Researcher: The target is the bacterial DNA-binding transcriptional regulator IlvY: MDLRDLKTFLHLAESRHFGRSARAMHVSPSTLSRQIQRLEEDLGQPLFVRDNRTVTLTEAGEELRVFAQQTLLQYQQLRHTIDQQGRRSLVNYISSAR

The starting binder is a nanobody: DVQLVESGGGSVQAGGSLRLSCAASGRLSNLYTPAWFRQAPGKEREFVVAINTIIDFISYADSVKGRFTISVDNAKDTVYLQMNSLKPEDTAVYYCAASRGWFAQRDDADYWGLGTQVTVSS

Here is the predicted structure of the unmutated complex.
């Protein structure tokens, strides 16, 4: 399980639509379904209720959604912090709390 | 601990445009999905739009789709709402909000701003 797997899952959890998420992730719907199935196998629990009409999260799916959102946001913050370190002005900054 | 401050509200004639801003004092892009809600006098607060910047997913309420546009400037920790083709029924207090994850329940947000008034006259 990696950050890409989490992003794919999170997009599906938010969009509630396999086709829309497959297009956004640049994969076929069947490839997306296989990615989700592998994630469910890794976690040992279904993440979506099996219903042909809806895309609904299970309890494990809701927990993973929260985890995925928080993890990906923290990764974005890391990227942002590293980028700001390259752009910080020495004149206007005191390196406190290091 | 996120504080949200809206600005850019005001009065405009029907057909006009306004741009709202929401400045965050915390790390808005770190933990939360930004959104806009509104509350007209005597009505319940309603969802307007949200963006999940992690996955680049935007959801608009049907009543504003095609007229309103949400955007985010991560360098300024600021969320914008561009409102075009305004109608008298858009008159409301507009609230910036932030939540962990999706706004499936429409009024389920972790942080709220104090709101900014938008008035659209006919």
């Amino acid at each position: 399980m990696d950050l890409r797997d989490l992003k794919t899952f999170l997009h599906l959890a938010e969009s509630r639509h396999f086709g829309r998420s497959a297009r956004a992730m640049h994969v076929s719907p069947s490839t997306l379904s296989r990615q989700i199935q592998r994630l469910e196998e890794d976690l040992g629990q279904p993440l979506f209720v099996r219903d042909n009409r809806t895309v609904t999260l299970t309890e494990a799916g809701e927990e993973l959604r929260v985890f995925a959102q928080q993890t990906l946001l923290q990764y974005q913050q890391l990227r942002h912090t590293i980028d700001q370190q390259g752009r910080r002005s020495l004149v206007n900054y005191i390196s406190s709390a290091r | 601990d996120v504080q949200l401050v809206e600005s850019g509200g005001g009065s405009v004639q029907a057909g006009g445009s306004l741009r709202l801003s929401c400045a965050a004092s915390g790390r808005l892009s770190n933990l939360y999905t930004p959104a806009w809600f509104r509350q007209a006098p005597g009505k319940e607060r309603e969802f307007v739009v949200a963006i999940n910047t992690i996955i680049d997913f935007i959801s608009y309420a049907d009543s504003v789709k095609g007229r309103f546009t949400i955007s985010v400037d991560n360098a300024k920790d600021t969320v914008y709402l561009q409102m075009n083709s305004l109608k008298p029924e858009d008159t409301a207090v507009y609230y910036c909000a932030a939540s962990r994850g999706w706004f499936a329940q429409r009024d389920d947000a972790d942080y709220w701003g104090l709101g900014t008034q938008v008035t659209v006259s006919s």

How does it sit?

Modeller: Every structure and effect here comes from a prediction model and its scoring of the interface, without experimental confirmation. Numbering is sequential along each chain. The binder's CDR2 lies against target helices: Asn52 hydrogen-bonds to target Glu14 and Gln69, Ile54 rests on Leu72 and Leu73, Ile55 on Leu10, His11 and Glu14, and Phe57 on Glu14 and Ser15. Leu31 in CDR1 meets target Leu73, and Trp102 in CDR3 meets Glu14.

Researcher: What do the binder replacements Tyr32Ile, Thr33Glu, Asn52Pro and Phe57Val do?

Modeller: They are predicted to weaken binding greatly, leaving no reliable pose. Proline cannot reproduce Asn52's hydrogen bonds, and valine offers less surface than Phe57. Those losses may matter more than the CDR1 replacements, at positions that only graze the target.

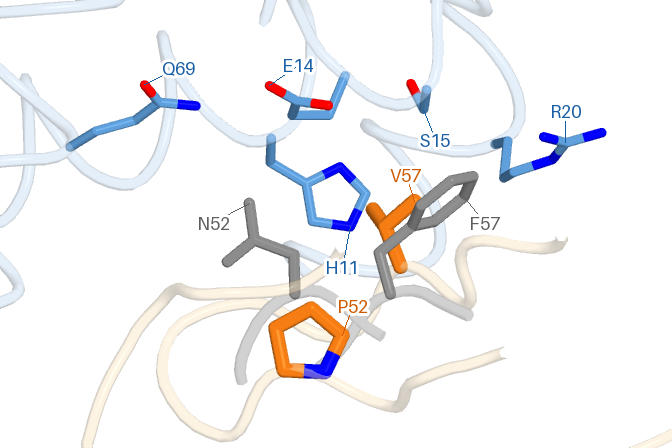
Phe57Val and Asn52Pro, with old side chains gray, new ones orange, and target residues including Glu14, Ser15 and Gln69 blue. Dashes in these pictures mark polar contacts in a single prediction; the text counts only contacts that most of the models share.

Researcher: And Asn52Ser, Ile55Val and Trp102Phe?

Modeller: This mutant is far inferior by the score, and its placement is uncertain. Three side chains touching target Glu14 all shrink, which plausibly loosens the fit.

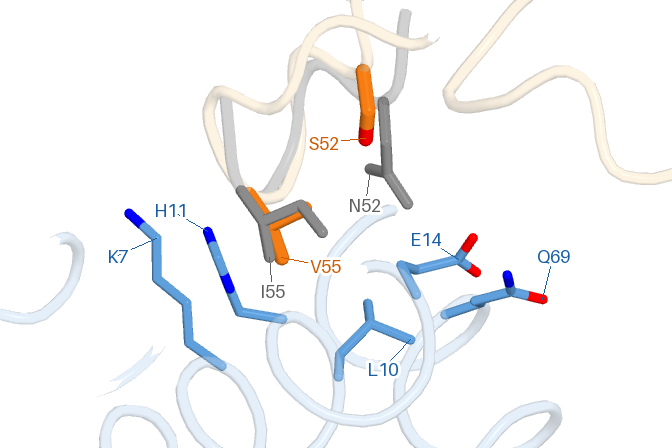
Ile55Val and Asn52Ser with target Leu10, His11, Glu14 and Gln69.

Researcher: What about Leu31Lys with Phe57Ile?

Modeller: The predicted effect is negative, with no dependable pose. Lysine brings charge where leucine meets target Leu73, and isoleucine removes the ring over Glu14 and Ser15. Either could be responsible.

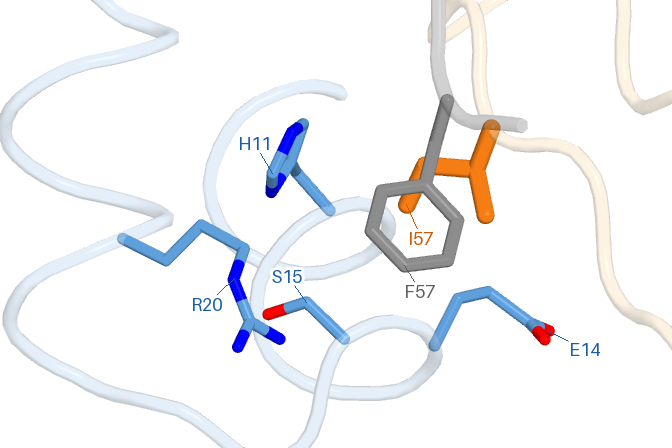
Phe57Ile with target His11, Glu14, Ser15 and Arg20.

Researcher: How do Ser29Asn, Tyr32His, Ile54Val and Ile55Leu fare?

Modeller: They are predicted to destabilize the complex severely. Reshaping both isoleucines might disturb packing against the target's leucines, but without a trustworthy pose the cause stays open.

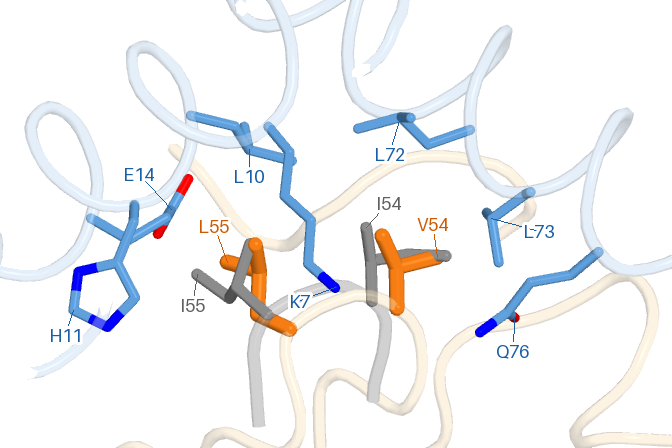
Ile54Val and Ile55Leu with target Leu10, His11, Leu72 and Leu73.

Researcher: And Arg27Asn with Ile54Val?

Modeller: This pair is predicted to strengthen binding and becomes the current lead. The smaller Val54 keeps the hydrophobic contact with target Leu72 and Leu73 and adds Gln76, while binder Trp102 gains a hydrogen bond to Glu14. CDR1 position 27 has no consistent contact before or after, though its contribution cannot be excluded.

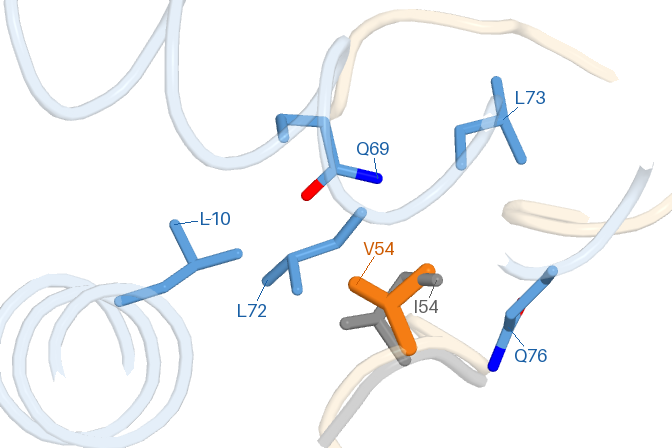
Ile54Val with target Leu72, Leu73 and Gln76.

Researcher: On that lead, what do Ile55Glu, Phe57Leu and Gly101Pro do?

Modeller: The predicted effect is strongly negative, and no clear pose emerges. Glu55 may repel target Glu14, which isoleucine lies against. The binder also loses the Phe57 ring, and proline restricts CDR3 near target Gln69.

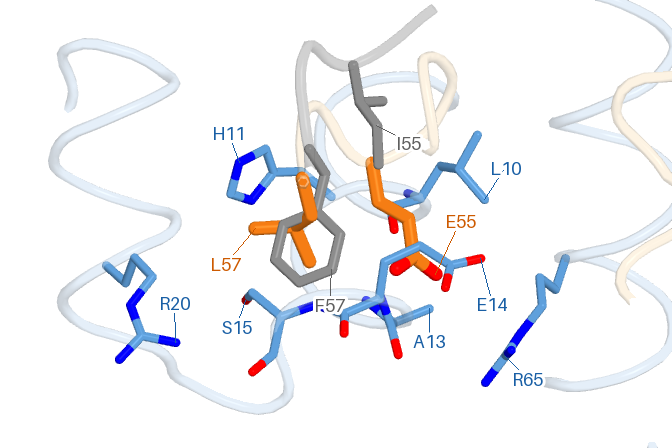
Ile55Glu and Phe57Leu, overlaid on the earlier pose, with target Leu10, His11 and Glu14.

Researcher: What about Asn30Glu, Asn52Ser and Phe57Arg?

Modeller: Binding is predicted to weaken sharply, with no credible placement. Serine may be too short for Asn52's bond to target Gln69, and flexible, charged arginine may cover Glu14 and Ser15 less well than a ring.

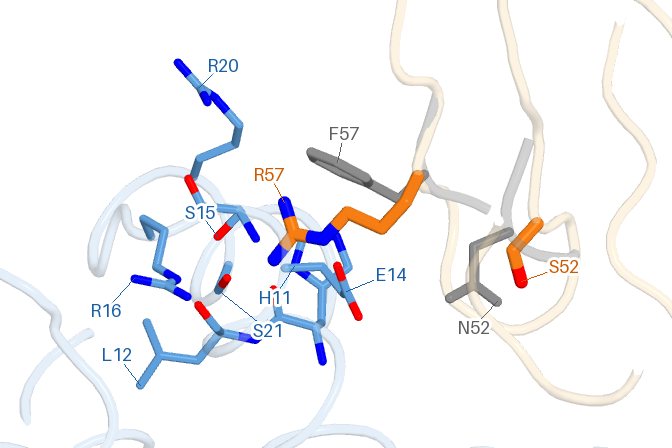
Phe57Arg and Asn52Ser, overlaid on the earlier pose, with target Glu14, Ser15 and Arg20.

Researcher: And Leu28Ile, Tyr32Arg, Asn52Asp and Arg100Glu?

Modeller: By the score, this mutant is far inferior, and its pose is unresolved. Aspartate lacks Asn52's side-chain hydrogen-bond donor and could repel target Glu14. Charge also changes at binder positions 32 and 100, which brush target Leu73 in the lead.

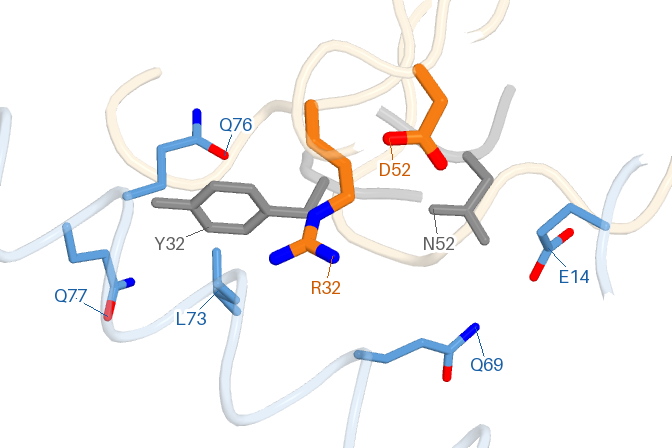
Tyr32Arg and Asn52Asp with target Glu14, Gln69 and Leu73.

Researcher: How about Leu28Arg, Tyr32His and Phe103Tyr?

Modeller: They are predicted to destabilize the complex. His32 meets target Leu73 more fully than tyrosine, binder Thr53 gains a backbone hydrogen bond to Gln76, and positions 28 and 103 still lack stable contacts. None of this explains the decline.

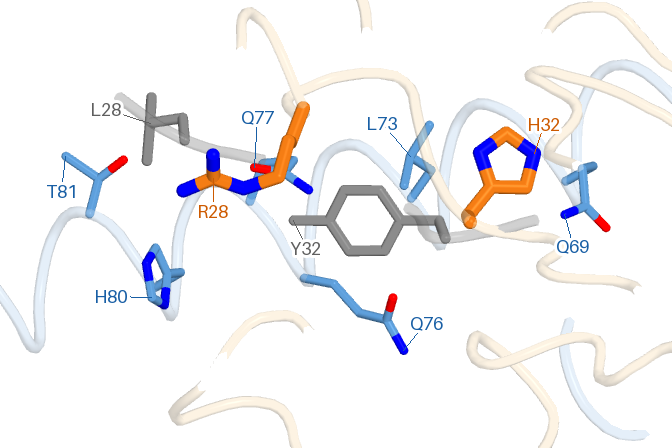
Tyr32His and Leu28Arg with target Leu73, Gln76 and Gln77.

Researcher: What do Ser29Tyr, Ile55Thr, Gly101Gln and Ala104Arg do?

Modeller: Their predicted effect is positive, making this the current lead. Threonine, branched like isoleucine but bearing a hydroxyl, keeps the packing against target Leu10, His11 and Glu14 and adds a hydrogen bond to Glu14. Binder Asn52 also bonds to Glu14, while Trp102 loses that bond. Tyr29 gains a backbone hydrogen bond to target Gln76, and Gln101 skims the same helix. Arg104 approaches target Arg65, a possible repulsion. The new bonds may outweigh it, but no replacement is isolated.

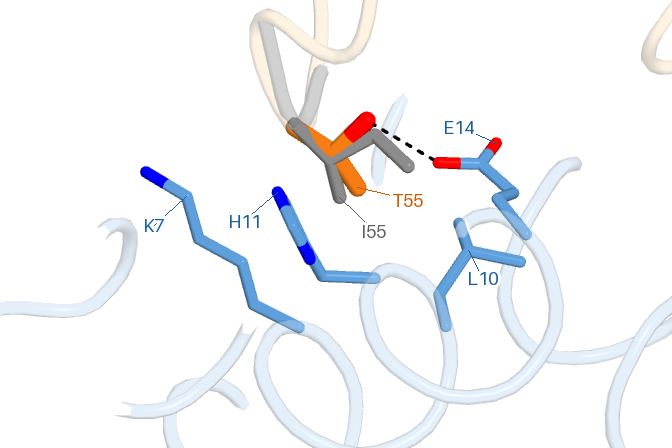
Ile55Thr with target Lys7, Leu10, His11 and Glu14.

Researcher: From there, what about Tyr32Leu, Trp102Phe and Phe103Ile?

Modeller: This mutant is superior by the score and becomes the current lead. Leu32 loses a marginal contact with target Leu73, Phe102 only brushes Glu14 and Gln69 where tryptophan rests against Glu14, and position 103 still has no regular partner. The contacts do not account for the gain.

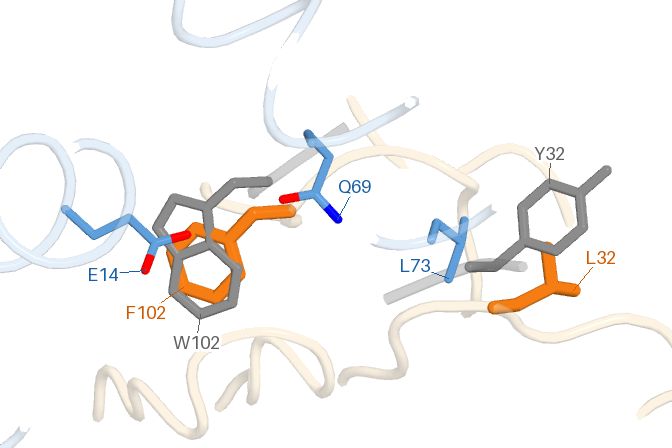
Trp102Phe and Tyr32Leu with target Glu14, Gln69 and Leu73.

Researcher: And Asn27Lys, Thr33Ser and Phe57Tyr?

Modeller: They are predicted to weaken binding. In the lead, Phe57 spans target His11, Glu14, Ser15 and Arg20. Tyrosine loses Arg20, and binder Asn52 loses its bond to Gln69. These losses perhaps outweigh new CDR1 contacts with target Gln69 and Gln77.

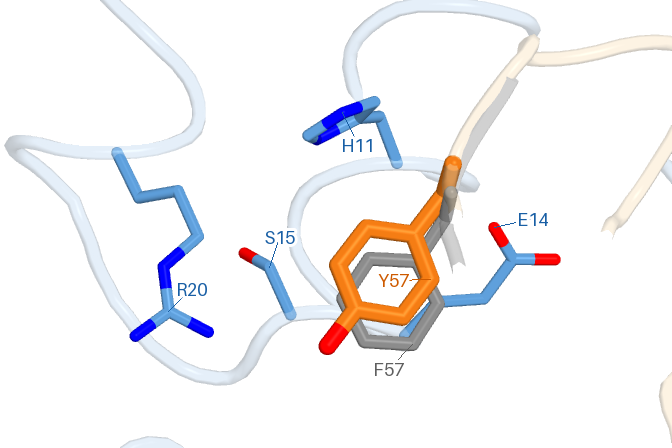
Phe57Tyr with target His11, Glu14, Ser15 and Arg20.

Researcher: How do Thr55Asp, Phe57Trp, Gln101Arg and Phe102Tyr fare?

Modeller: They are predicted to destabilize the complex greatly, leaving its arrangement uncertain. Aspartate replaces a hydroxyl bonded to target Glu14 with a potentially repelling charge, and tryptophan may be too bulky for Phe57's place.

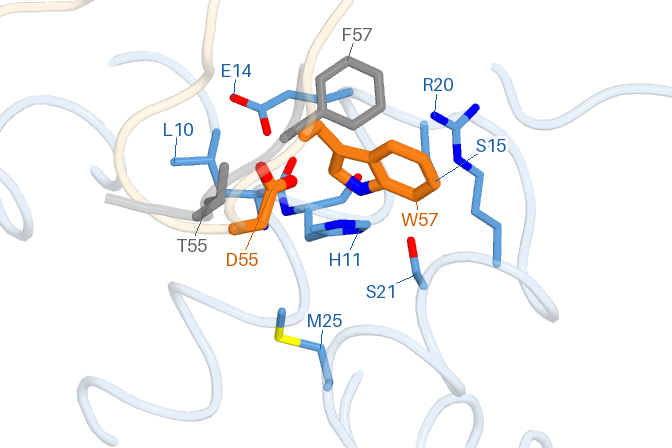
Thr55Asp and Phe57Trp, overlaid on the earlier pose, with target His11, Glu14 and Arg20.

Researcher: What about Tyr29Leu, Thr53Gly and Phe102Tyr?

Modeller: The predicted effect is negative. Glycine loses Thr53's hydrogen bond to target Gln76 and may loosen CDR2. Leu29 grazes Gln76, where the lead's Tyr29 no longer holds a contact, and Tyr102 meets target Glu14 more fully, apparently without compensating.

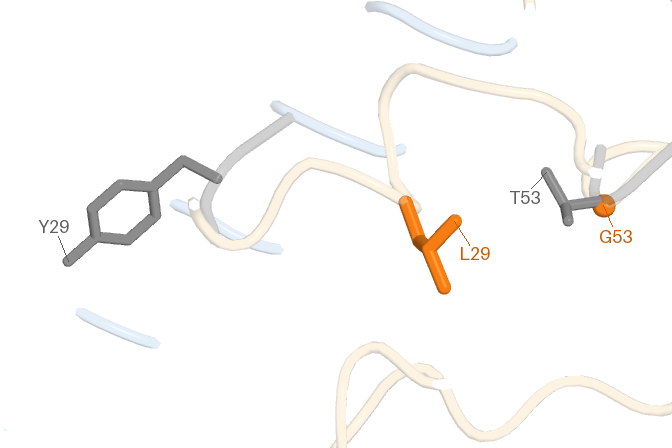
Tyr29Leu and Thr53Gly, with the old binder overlaid on the new pose and no target residue near enough to draw.

Researcher: And Tyr29Ser, Thr55Ser, Phe57Tyr and Ile58Thr?

Modeller: The predicted effect is about neutral, so the current lead stays. Ser55 retains threonine's packing and bond to target Glu14, suggesting that either small hydroxyl residue fits. Binder positions 57 and 58 lose touch with target Arg20, perhaps offset by a salt bridge from binder Asp56 to target Lys7 and a backbone hydrogen bond from binder Arg100 to Gln69.

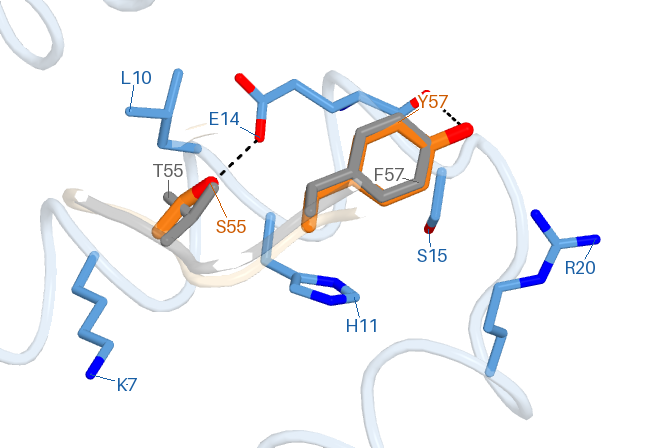
Thr55Ser and Phe57Tyr with target Lys7, His11, Glu14 and Arg20.

Researcher: What do Asn30Asp, Val54Ser and Thr55Lys do?

Modeller: Binding is predicted to weaken drastically, with no settled pose. Serine removes hydrophobic surface facing target Leu72 and Leu73. Lysine could attract Glu14 but may be too long for threonine's place beside Leu10 and His11.

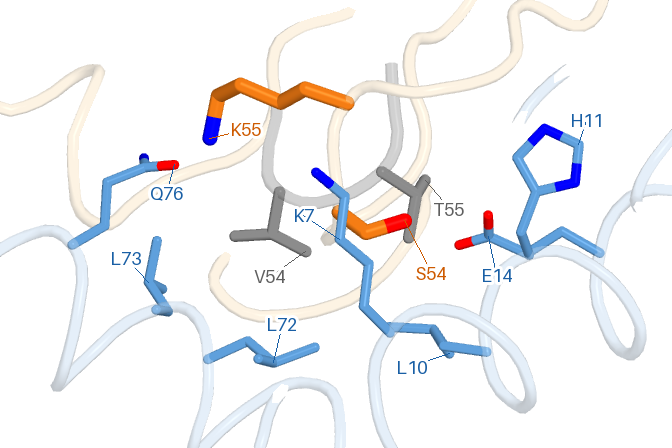
Val54Ser and Thr55Lys, overlaid on the earlier pose, with target Leu10, Glu14, Leu72 and Leu73.

Researcher: How about Tyr29Ala, Asn52Leu and Thr53Ser?

Modeller: This mutant is far inferior by the score. Leu52 touches target Leu10 and Gln69 but cannot make asparagine's hydrogen bonds, and Ser53 merely brushes Gln76. The binder shifts and Thr55 loses its bond to target Glu14. A new salt bridge from binder Arg104 to Glu14 seems insufficient to replace that network.

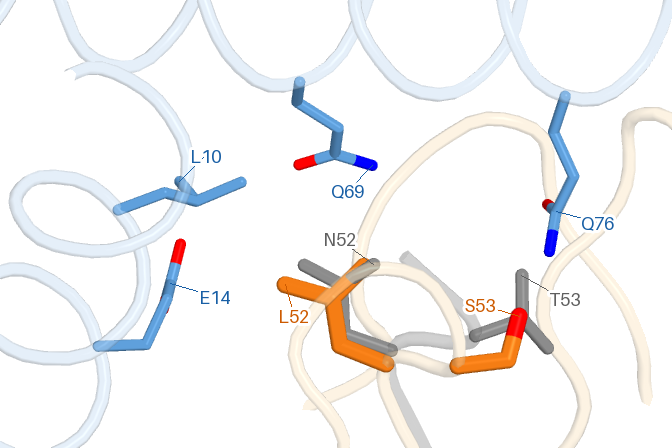
Asn52Leu and Thr53Ser with target Leu10, Glu14, Gln69 and Gln76.

Researcher: And Leu31Asp, Thr55Lys, Arg100Thr and Gln101Leu?

Modeller: The predicted effect is strongly negative, and the binder cannot be reliably placed. Aspartate may disrupt Leu31's packing against target Gln77, while lysine removes the hydroxyl bonded to Glu14. The two CDR3 positions have only glancing contacts to lose.

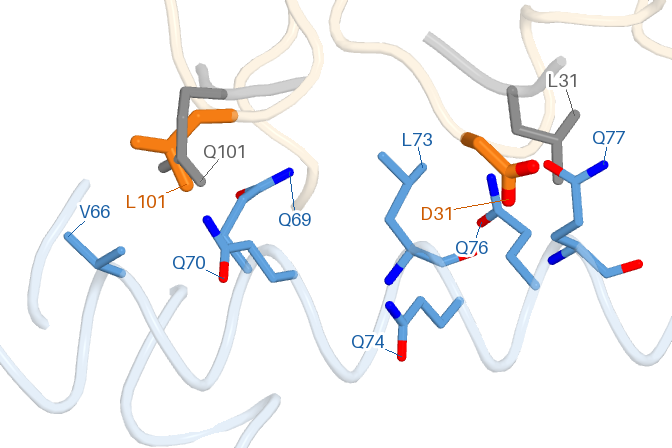
Leu31Asp and Gln101Leu, overlaid on the earlier pose, with target Gln69, Leu73 and Gln77.

Researcher: Which design is best overall?

Modeller: The one carrying Arg27Asn, Ser29Tyr, Tyr32Leu, Ile54Val, Ile55Thr, Gly101Gln, Trp102Phe, Phe103Ile and Ala104Arg. It is far superior to the start by the score, with moderate confidence in its predicted interface. Its sequence is: DVQLVESGGGSVQAGGSLRLSCAASGNLYNLLTPAWFRQAPGKEREFVVAINTVTDFISYADSVKGRFTISVDNAKDTVYLQMNSLKPEDTAVYYCAASRQFIRQRDDADYWGLGTQVTVSS

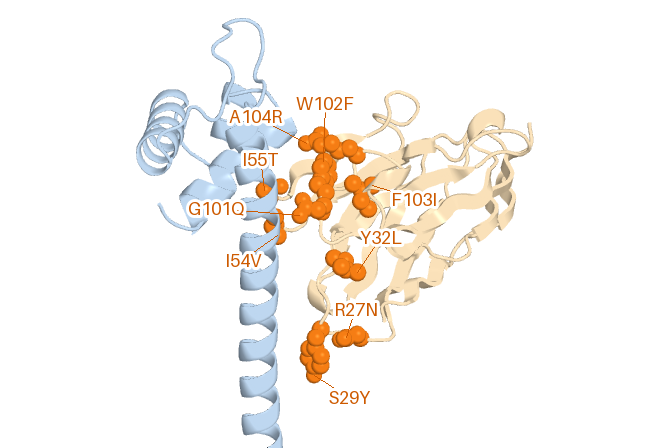
The final complex, with the target pale blue, the binder pale orange, and side chains differing from the start as orange spheres.

Researcher: What does this target want from a binder?

Modeller: The predictions favor a CDR2 that combines hydrogen bonding with compact packing, although each preference is inferred from grouped replacements. They favor an amide at 52, where asparagine bridges target Glu14 and Gln69, and threonine at 53 bonding to Gln76. Position 54 suits a small hydrophobic side chain against target Leu72 and Leu73, and 55 a small hydroxyl residue that nestles against Leu10 and His11 while bonding to Glu14. At 57 they favor phenylalanine across target His11, Glu14, Ser15 and Arg20, with tyrosine tolerated in one combination. Binder Leu31 adds packing against target Gln77.

The predictions disfavor combinations that replace Asn52, put charge at binder positions 31 or 55, make 54 polar, or give 57 a nonaromatic side chain or tryptophan. Extra contacts around the edge do not reliably improve predicted binding.